# Tuning a nanobody against a YCII-related protein

The starting design was a 121-residue nanobody, modelled against a YCII-related domain-containing protein from the Terrabacteria group. Every structure and effect on binding described here was computed, not measured.

Target sequence: MNQWLYRFTPGPRPELARGEGWTEADELVAAAHGEYLREAAEDGTVIMAGRSQDGVGPAMVVFAAADEADARAFMEGDPFVSSGLFGAELHPYRVAFWSNPAE

Starting nanobody: QVQLQESGGGLVQPGGSLRLSCAASGRISRIVYGSWFRQAPGKEREFVATASFTDGSTFYADSVQGRFTVSRDNAKNTVYLQMNSLKPEDTAVYYCAIDDEYNLSLFKFYWGQGTQVTVSS

Numbering runs sequentially along each chain, not by an antibody scheme, and all mutations are in the binder.

The binder's CDR3 loop made most of the contacts. Its Leu106 and Phe107 sat in a largely hydrophobic patch around target Phe8, while its Asp99 and Lys108 formed salt bridges with target Arg51 and Glu27, respectively. To one side, the nanobody framework rested against target Arg18, Gly19, Glu20 and Asp54.

## Round 1: Y33N + F107L

Binder Tyr33, in CDR1, rested on target Gln53, and Phe107 touched target Phe8, Ala17, Ala59, Phe80 and Phe86. Carrying both mutations, the binder was predicted to roughly match the starting design, which remained the working design.

Asn33 only grazed target Gln53, whose hydrogen bond to binder Asp99 disappeared. Leu107 still reached all three target phenylalanines, suggesting that this patch did not require an aromatic partner.

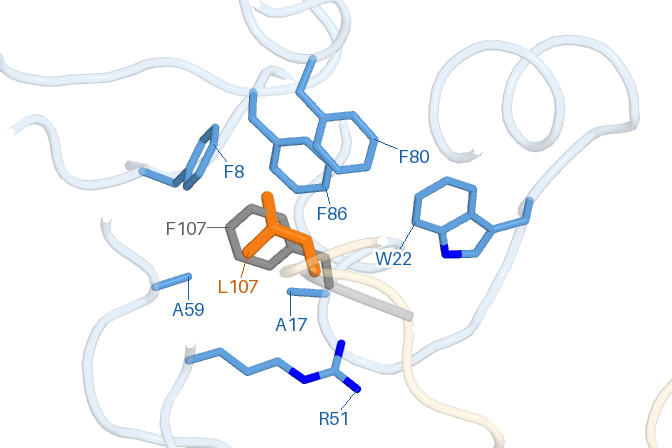
F107L near target Phe8, Phe80 and Phe86, with the old side chain gray, the new one orange and target residues blue. Each close-up shows one of several predicted models, with close polar atoms joined by dashes; the text counts only contacts that most of the models share.

## Round 2: D99N + S105E

Binder Asp99 paired with target Arg51 and hydrogen-bonded to Gln53, while Ser105 brushed target Ala30, His33, Arg51 and Phe80. The mutant was predicted to underperform the working design.

No reliable binding arrangement emerged. Neutralizing the aspartate or placing a charge beside a greasy patch could each have been responsible.

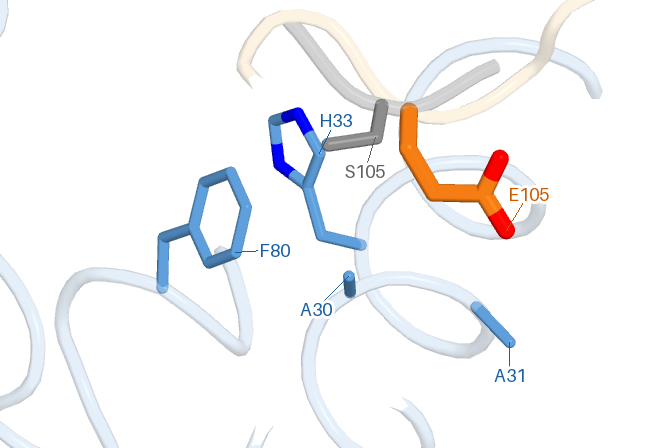
S105E beside target Ala30, His33 and Phe80.

## Round 3: L104F + L106F

Binder Leu104 lay against target Gly34 and Arg38. Leu106 touched target Phe8, His33, Leu37 and Gly50, with backbone hydrogen bonds to His33 and Arg51. Predicted binding was about level with the working design, so neither mutation was kept.

Phe104 touched only target Gly34. Phe106 spread onto target Ala49, Arg51 and Ala59 but lost both hydrogen bonds, perhaps offsetting the extra packing.

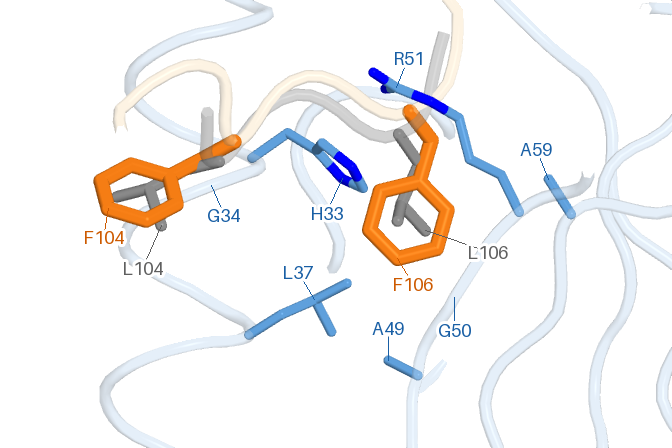
L104F and L106F near target His33, Gly34, Leu37 and Gly50.

## Round 4: L104F

Here only Leu104, the neighbor of target Gly34 and Arg38, changed. This version was expected to match the working design and was set aside.

The ring kept target Gly34 and let go of Arg38, while binder Ser105 and Phe107 gained contacts. Extra bulk seemed to offer little against this helix surface.

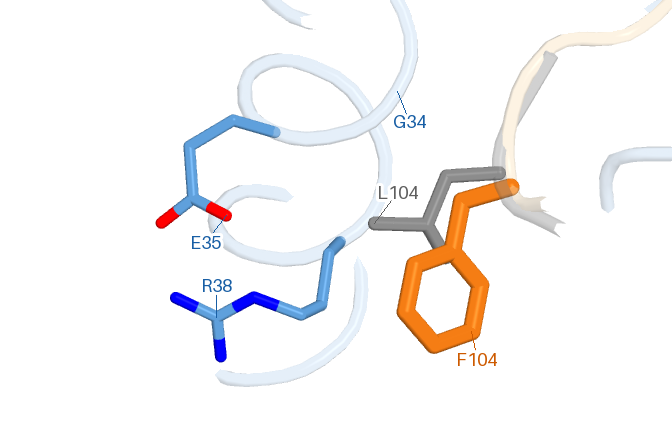
L104F beside target Gly34, Glu35 and Arg38.

## Round 5: K108G + F109L

Binder Lys108 formed the salt bridge with target Glu27, and Phe109 leaned on target Arg51 and Gln53. The binder with both mutations was predicted to tie the working design, which stayed in place.

Gly108 made no lasting contact, and Leu109 kept only target Arg51. New packing of binder Ser105 on target Ala30, and Phe107 on target Trp22, may have compensated.

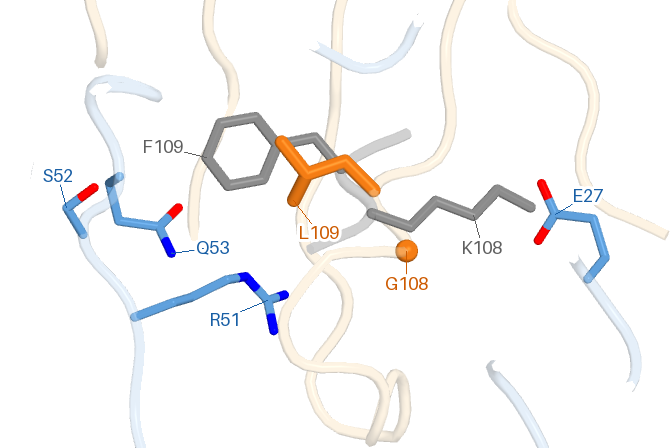
K108G and F109L near target Glu27, Arg51 and Gln53.

## Round 6: S29G + K108R

Binder Ser29, in CDR1, had no stable target contact, while Lys108 paired with target Glu27. Computed binding surpassed that of the working design, and both mutations were carried forward.

Arg108 preserved the salt bridge, packed against target Trp22 and added a backbone hydrogen bond to target Arg51. Binder Phe107 also reached that tryptophan. Arginine's flat, charged tip suits a site offering both an acid and a ring. Gly29 stayed out of contact, making arginine the likelier contributor, though neither was tested alone.

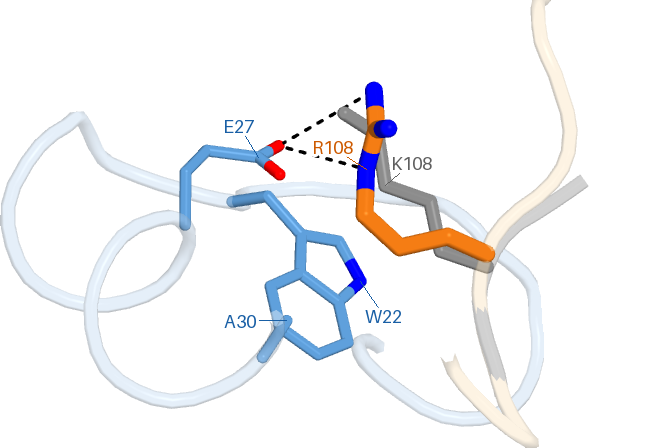
K108R beside target Trp22, Glu27 and Ala30.

## Round 7: F107M

Binder Phe107 now touched target Phe8, Ala17, Trp22, Ala59, Phe80 and Phe86. With methionine there, the binder was predicted to outperform the working design, and it took over that role.

Met107 kept just the three target phenylalanines, and binder Ser105 settled against target Phe80. A flexible, sulfur-containing chain may fit among aromatic rings more comfortably than another rigid ring, even with fewer neighbors.

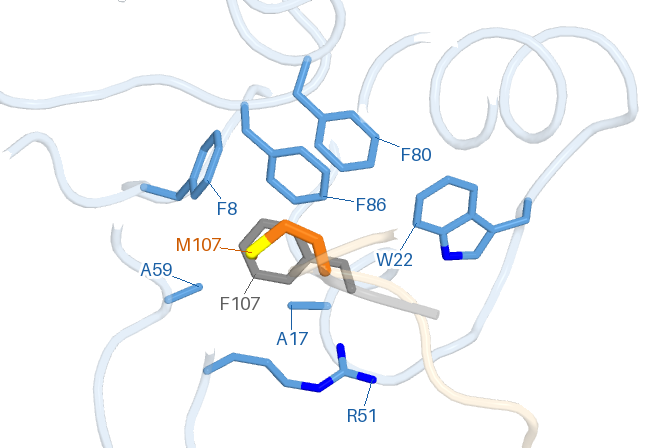
F107M among target Phe8, Trp22, Phe80 and Phe86.

## Round 8: S35R

Binder Ser35, in CDR1, only skimmed target Gln53. The S35R binder was predicted to fall far below the working design.

Arg35 packed on target Gln53 but brought a positive charge close to target Arg51. Binder Asp99 and Leu106 lost their respective hydrogen bonds to those residues. Repulsion and crowding probably disturbed this polar cluster.

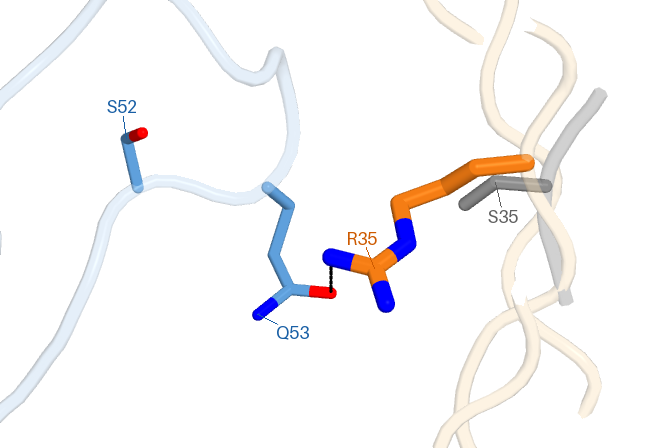
S35R beside target Ser52 and Gln53.

## Round 9: D99L

Binder Asp99 held target Arg51 by a salt bridge and Gln53 by a hydrogen bond and packing. Predicted binding for D99L was far weaker than for the working design.

The complex could not be modelled with confidence. Leucine offers neither charge nor side-chain hydrogen bonding, so this lone change pointed to the aspartate as an anchor.

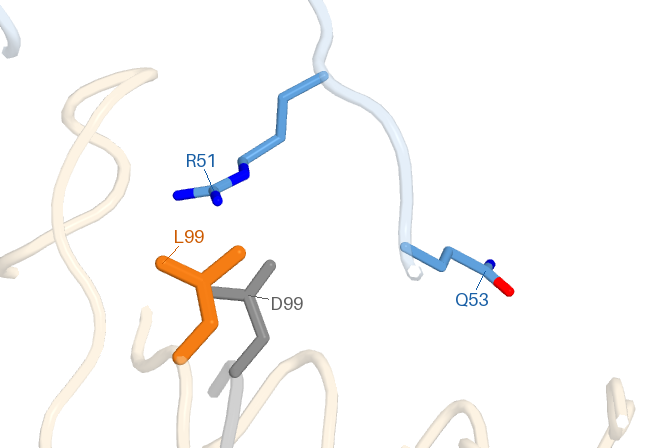
D99L near target Arg51 and Gln53.

## Round 10: M107V + F109Y

Binder Met107 nestled among target Phe8, Phe80 and Phe86, and Phe109 lay on target Arg51 and Gln53. Together, the mutations were expected to leave the binder well behind the working design.

Val107 lost target Phe8, though it gained a backbone hydrogen bond to Arg51. Tyr109 traded target Gln53 for a hydrogen bond to the Ser52 backbone. Valine may have been too short, but the two effects could not be separated.

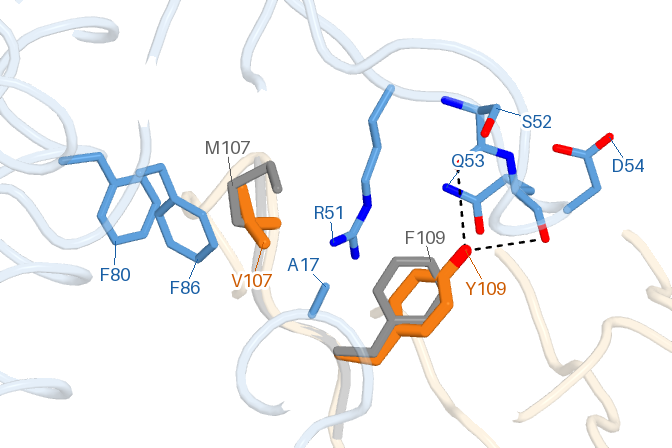
M107V and F109Y near target Arg51, Ser52, Phe80 and Phe86.

## Round 11: D99S + L106M

Binder Asp99 engaged target Arg51 and Gln53, while Leu106 sat against target Phe8, His33, Leu37, Ala49 and Gly50. The double mutant was predicted to underperform the working design by a wide margin.

As with every Asp99 replacement so far, no dependable pose appeared. The missing charge was the natural suspect, leaving methionine's effect unknown.

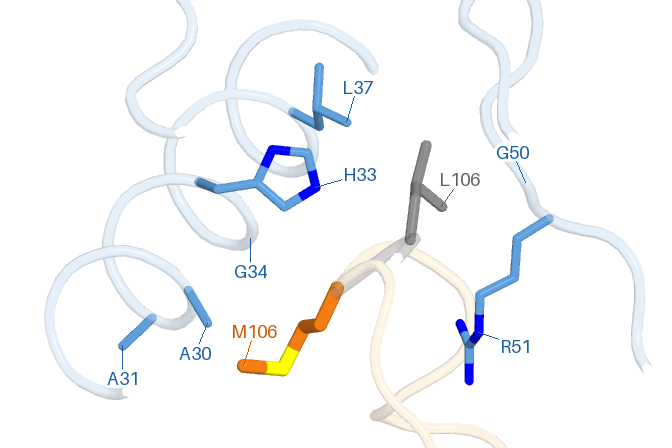
L106M near target His33, Leu37 and Gly50.

## Round 12: F59Y + S105N

Binder Phe59, in CDR2, grazed target Asp54. Ser105 touched target Phe80 and made a backbone hydrogen bond to Arg51. Modelled binding was far stronger than for the working design, and both mutations were adopted.

Tyr59 still only grazed target Asp54, and Asn105 kept Phe80 without the hydrogen bond. Elsewhere, binder Arg108 shifted its packing from target Glu27 to Gly19, and binder Arg45 met target Arg18 despite their like charges. These contacts did not explain the gain or show which mutation caused it.

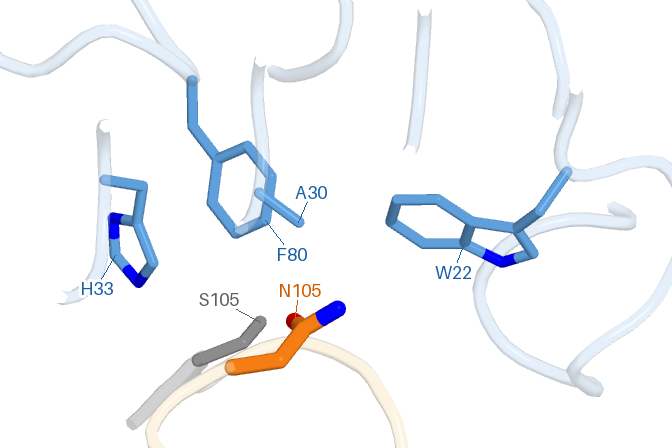
S105N beside target Trp22, Ala30, His33 and Phe80.

## Round 13: L106I + R108A

Binder Leu106 packed around target Phe8, His33 and Leu37, while Arg108 touched target Gly19 and Trp22 and paired with Glu27. With both replaced, the binder was predicted to trail the working design.

Ile106 found other neighbors but lost target Leu37 and the His33 hydrogen bond. Ala108 gave up target Gly19 and the salt bridge. Either could have mattered, although losing that bridge had been tolerated in round 5.

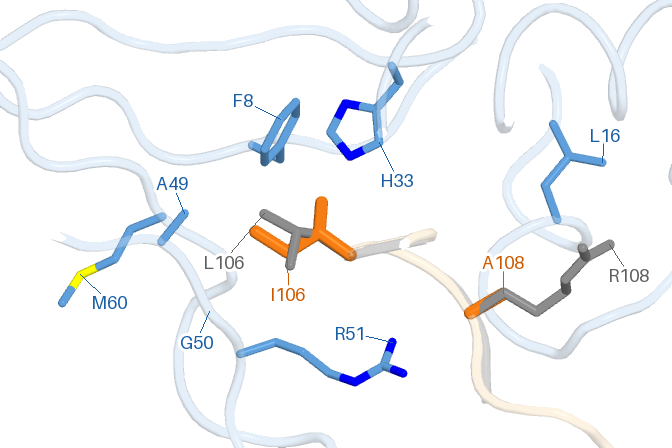
L106I and R108A, with target Phe8, His33, Gly50 and Arg51.

## Round 14: L106D

Binder Leu106 occupied the pocket lined by target Phe8, His33, Leu37 and Gly50. The L106D binder was expected to bind much more weakly than the working design.

No trustworthy pose was found. Burying a carboxylate among nonpolar groups strips away its water, a cost that nearby target Arg51 apparently could not repay.

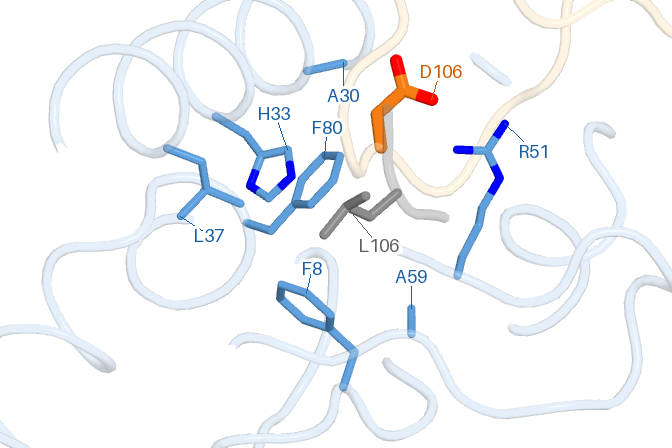
L106D near target Phe8, His33, Leu37 and Arg51.

## Round 15: Y33P

Binder Tyr33 rested against target Gln53. Predicted binding for Y33P fell far short of the working design.

The binder's placement became uncertain. Proline restricts the backbone and removes a hydrogen-bond donor, so it may have distorted CDR1.

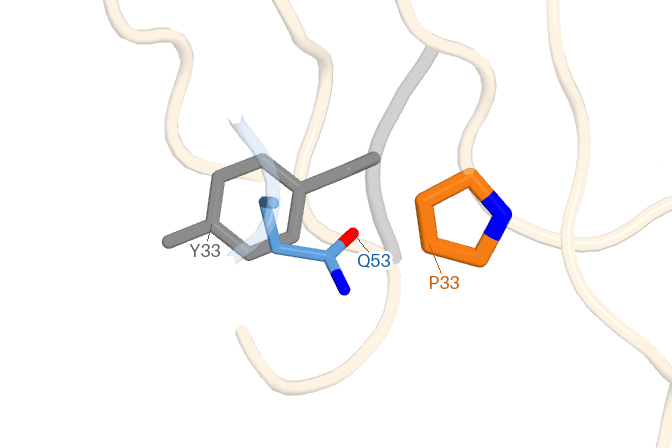
Y33P beside target Gln53.

## Round 16: Y33V

The same tyrosine, still against target Gln53, became valine. This binder was predicted to do much worse than the working design.

Val33 kept the contact, but binder Asp99 lost its hydrogen bond to target Gln53. That bond also vanished in round 1's tie, so it was an incomplete explanation. Tyrosine and asparagine both carry polar groups, which this site may prefer.

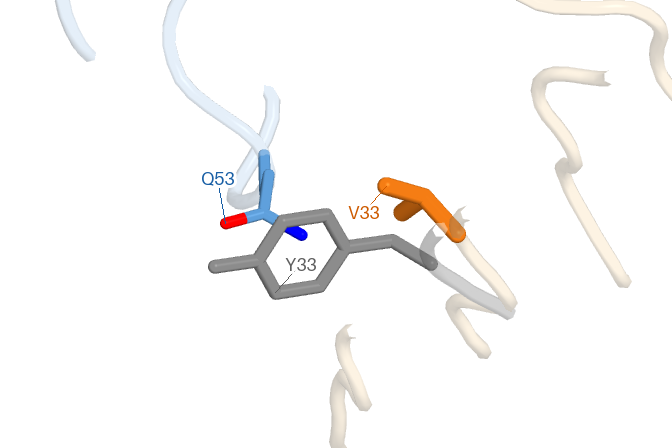
Y33V beside target Gln53.

## Round 17: L104I + N105V

Binder Leu104 touched target Gly34, and Asn105 touched target Phe80. The binder with this pair was predicted to lag far behind the working design.

Both contacts survived, and Val105 added target Ala30 and a backbone hydrogen bond to Arg51. However, binder Arg45 and Arg108 lost their packing on target Arg18 and Gly19, respectively. Two adjacent side chains branching close to the backbone may have reshaped the loop.

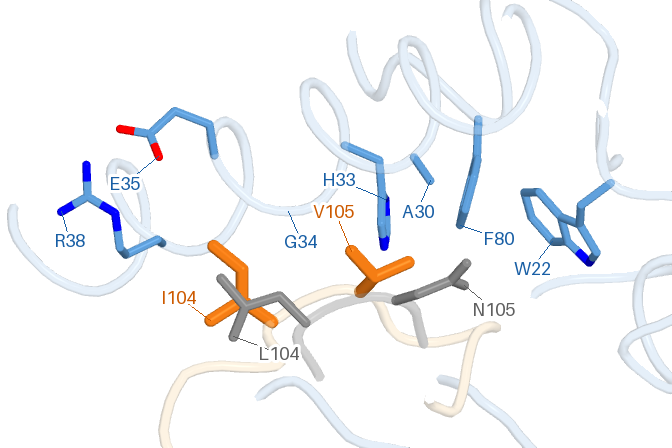
L104I and N105V near target Ala30, Gly34 and Phe80.

## Round 18: N103R + M107I

Binder Asn103 brushed target Arg51, and Met107 sat among the three target phenylalanines. Computed binding was far poorer than for the working design.

Arg103 found no steady partner, while Ile107 kept all three rings. In the framework, binder Phe37 lost target Asp54 and Gly55, and Arg45 lost its hydrogen bond to the target Arg18 backbone. The added charge or isoleucine's stiffer shape may have shifted the nanobody.

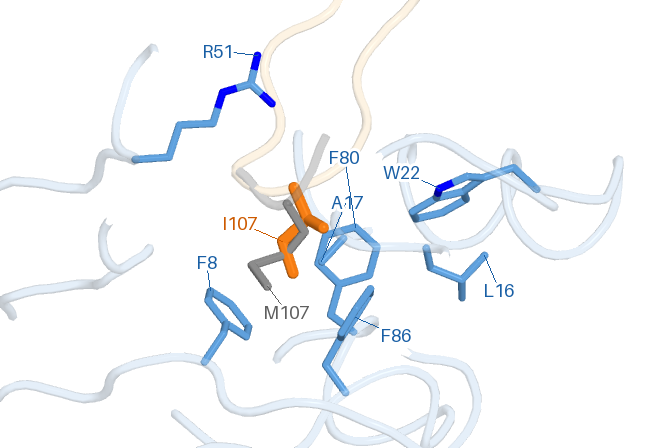
M107I among target Phe8, Phe80 and Phe86.

## Round 19: L106F + R108G

Binder Leu106 filled the pocket by target Phe8 and His33, while Arg108 spanned target Gly19, Trp22 and Glu27. Carrying these mutations, the binder was predicted to fall well short of the working design.

Phe106 added target Ala49 but lost the His33 hydrogen bond, and Gly108 kept only its backbone bond to target Arg51. Both substitutions had appeared in earlier ties, so their cost probably depended on the combination or the surrounding sequence.

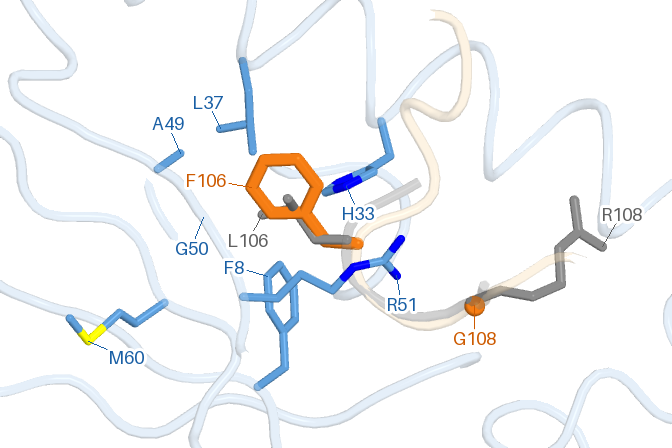
L106F and R108G, with target Phe8, His33, Leu37 and Arg51.

## The final design

The best design overall came from round 12 and carried S29G + F59Y + S105N + F107M + K108R. Its interface was modelled confidently, and its predicted binding was far better than the start's.

Final nanobody: QVQLQESGGGLVQPGGSLRLSCAASGRIGRIVYGSWFRQAPGKEREFVATASFTDGSTYYADSVQGRFTVSRDNAKNTVYLQMNSLKPEDTAVYYCAIDDEYNLNLMRFYWGQGTQVTVSS

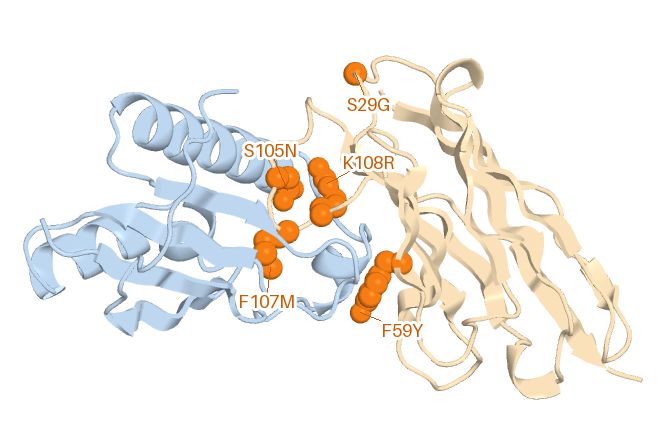
The final complex, with the target pale blue, the binder pale orange and the side chains that differ from the start as orange spheres.

## What this target wants

The predictions favor a hydrophobic CDR3 center with polar anchors around it. Binder Leu106 suits the pocket at target Phe8, His33 and Leu37, and flexible Met107 suits target Phe8, Phe80 and Phe86. Binder Asp99 supplies the negative charge for target Arg51 and a hydrogen bond to Gln53, with Tyr33 and Phe109 packed nearby.

Arginine at binder position 108, reaching target Trp22 and Glu27, is also favored, as is Tyr59 with Asn105, though these gains came from paired mutations. The framework's Phe37, Arg45, Phe47 and Trp111 complete the interface but were never varied.

The predictions argue against removing the acid at binder position 99, burying a charge at 106, crowding target Arg51 with another arginine, or putting proline or valine at binder position 33. Valine and isoleucine at binder positions 104 to 107 also fared poorly, though always alongside another change.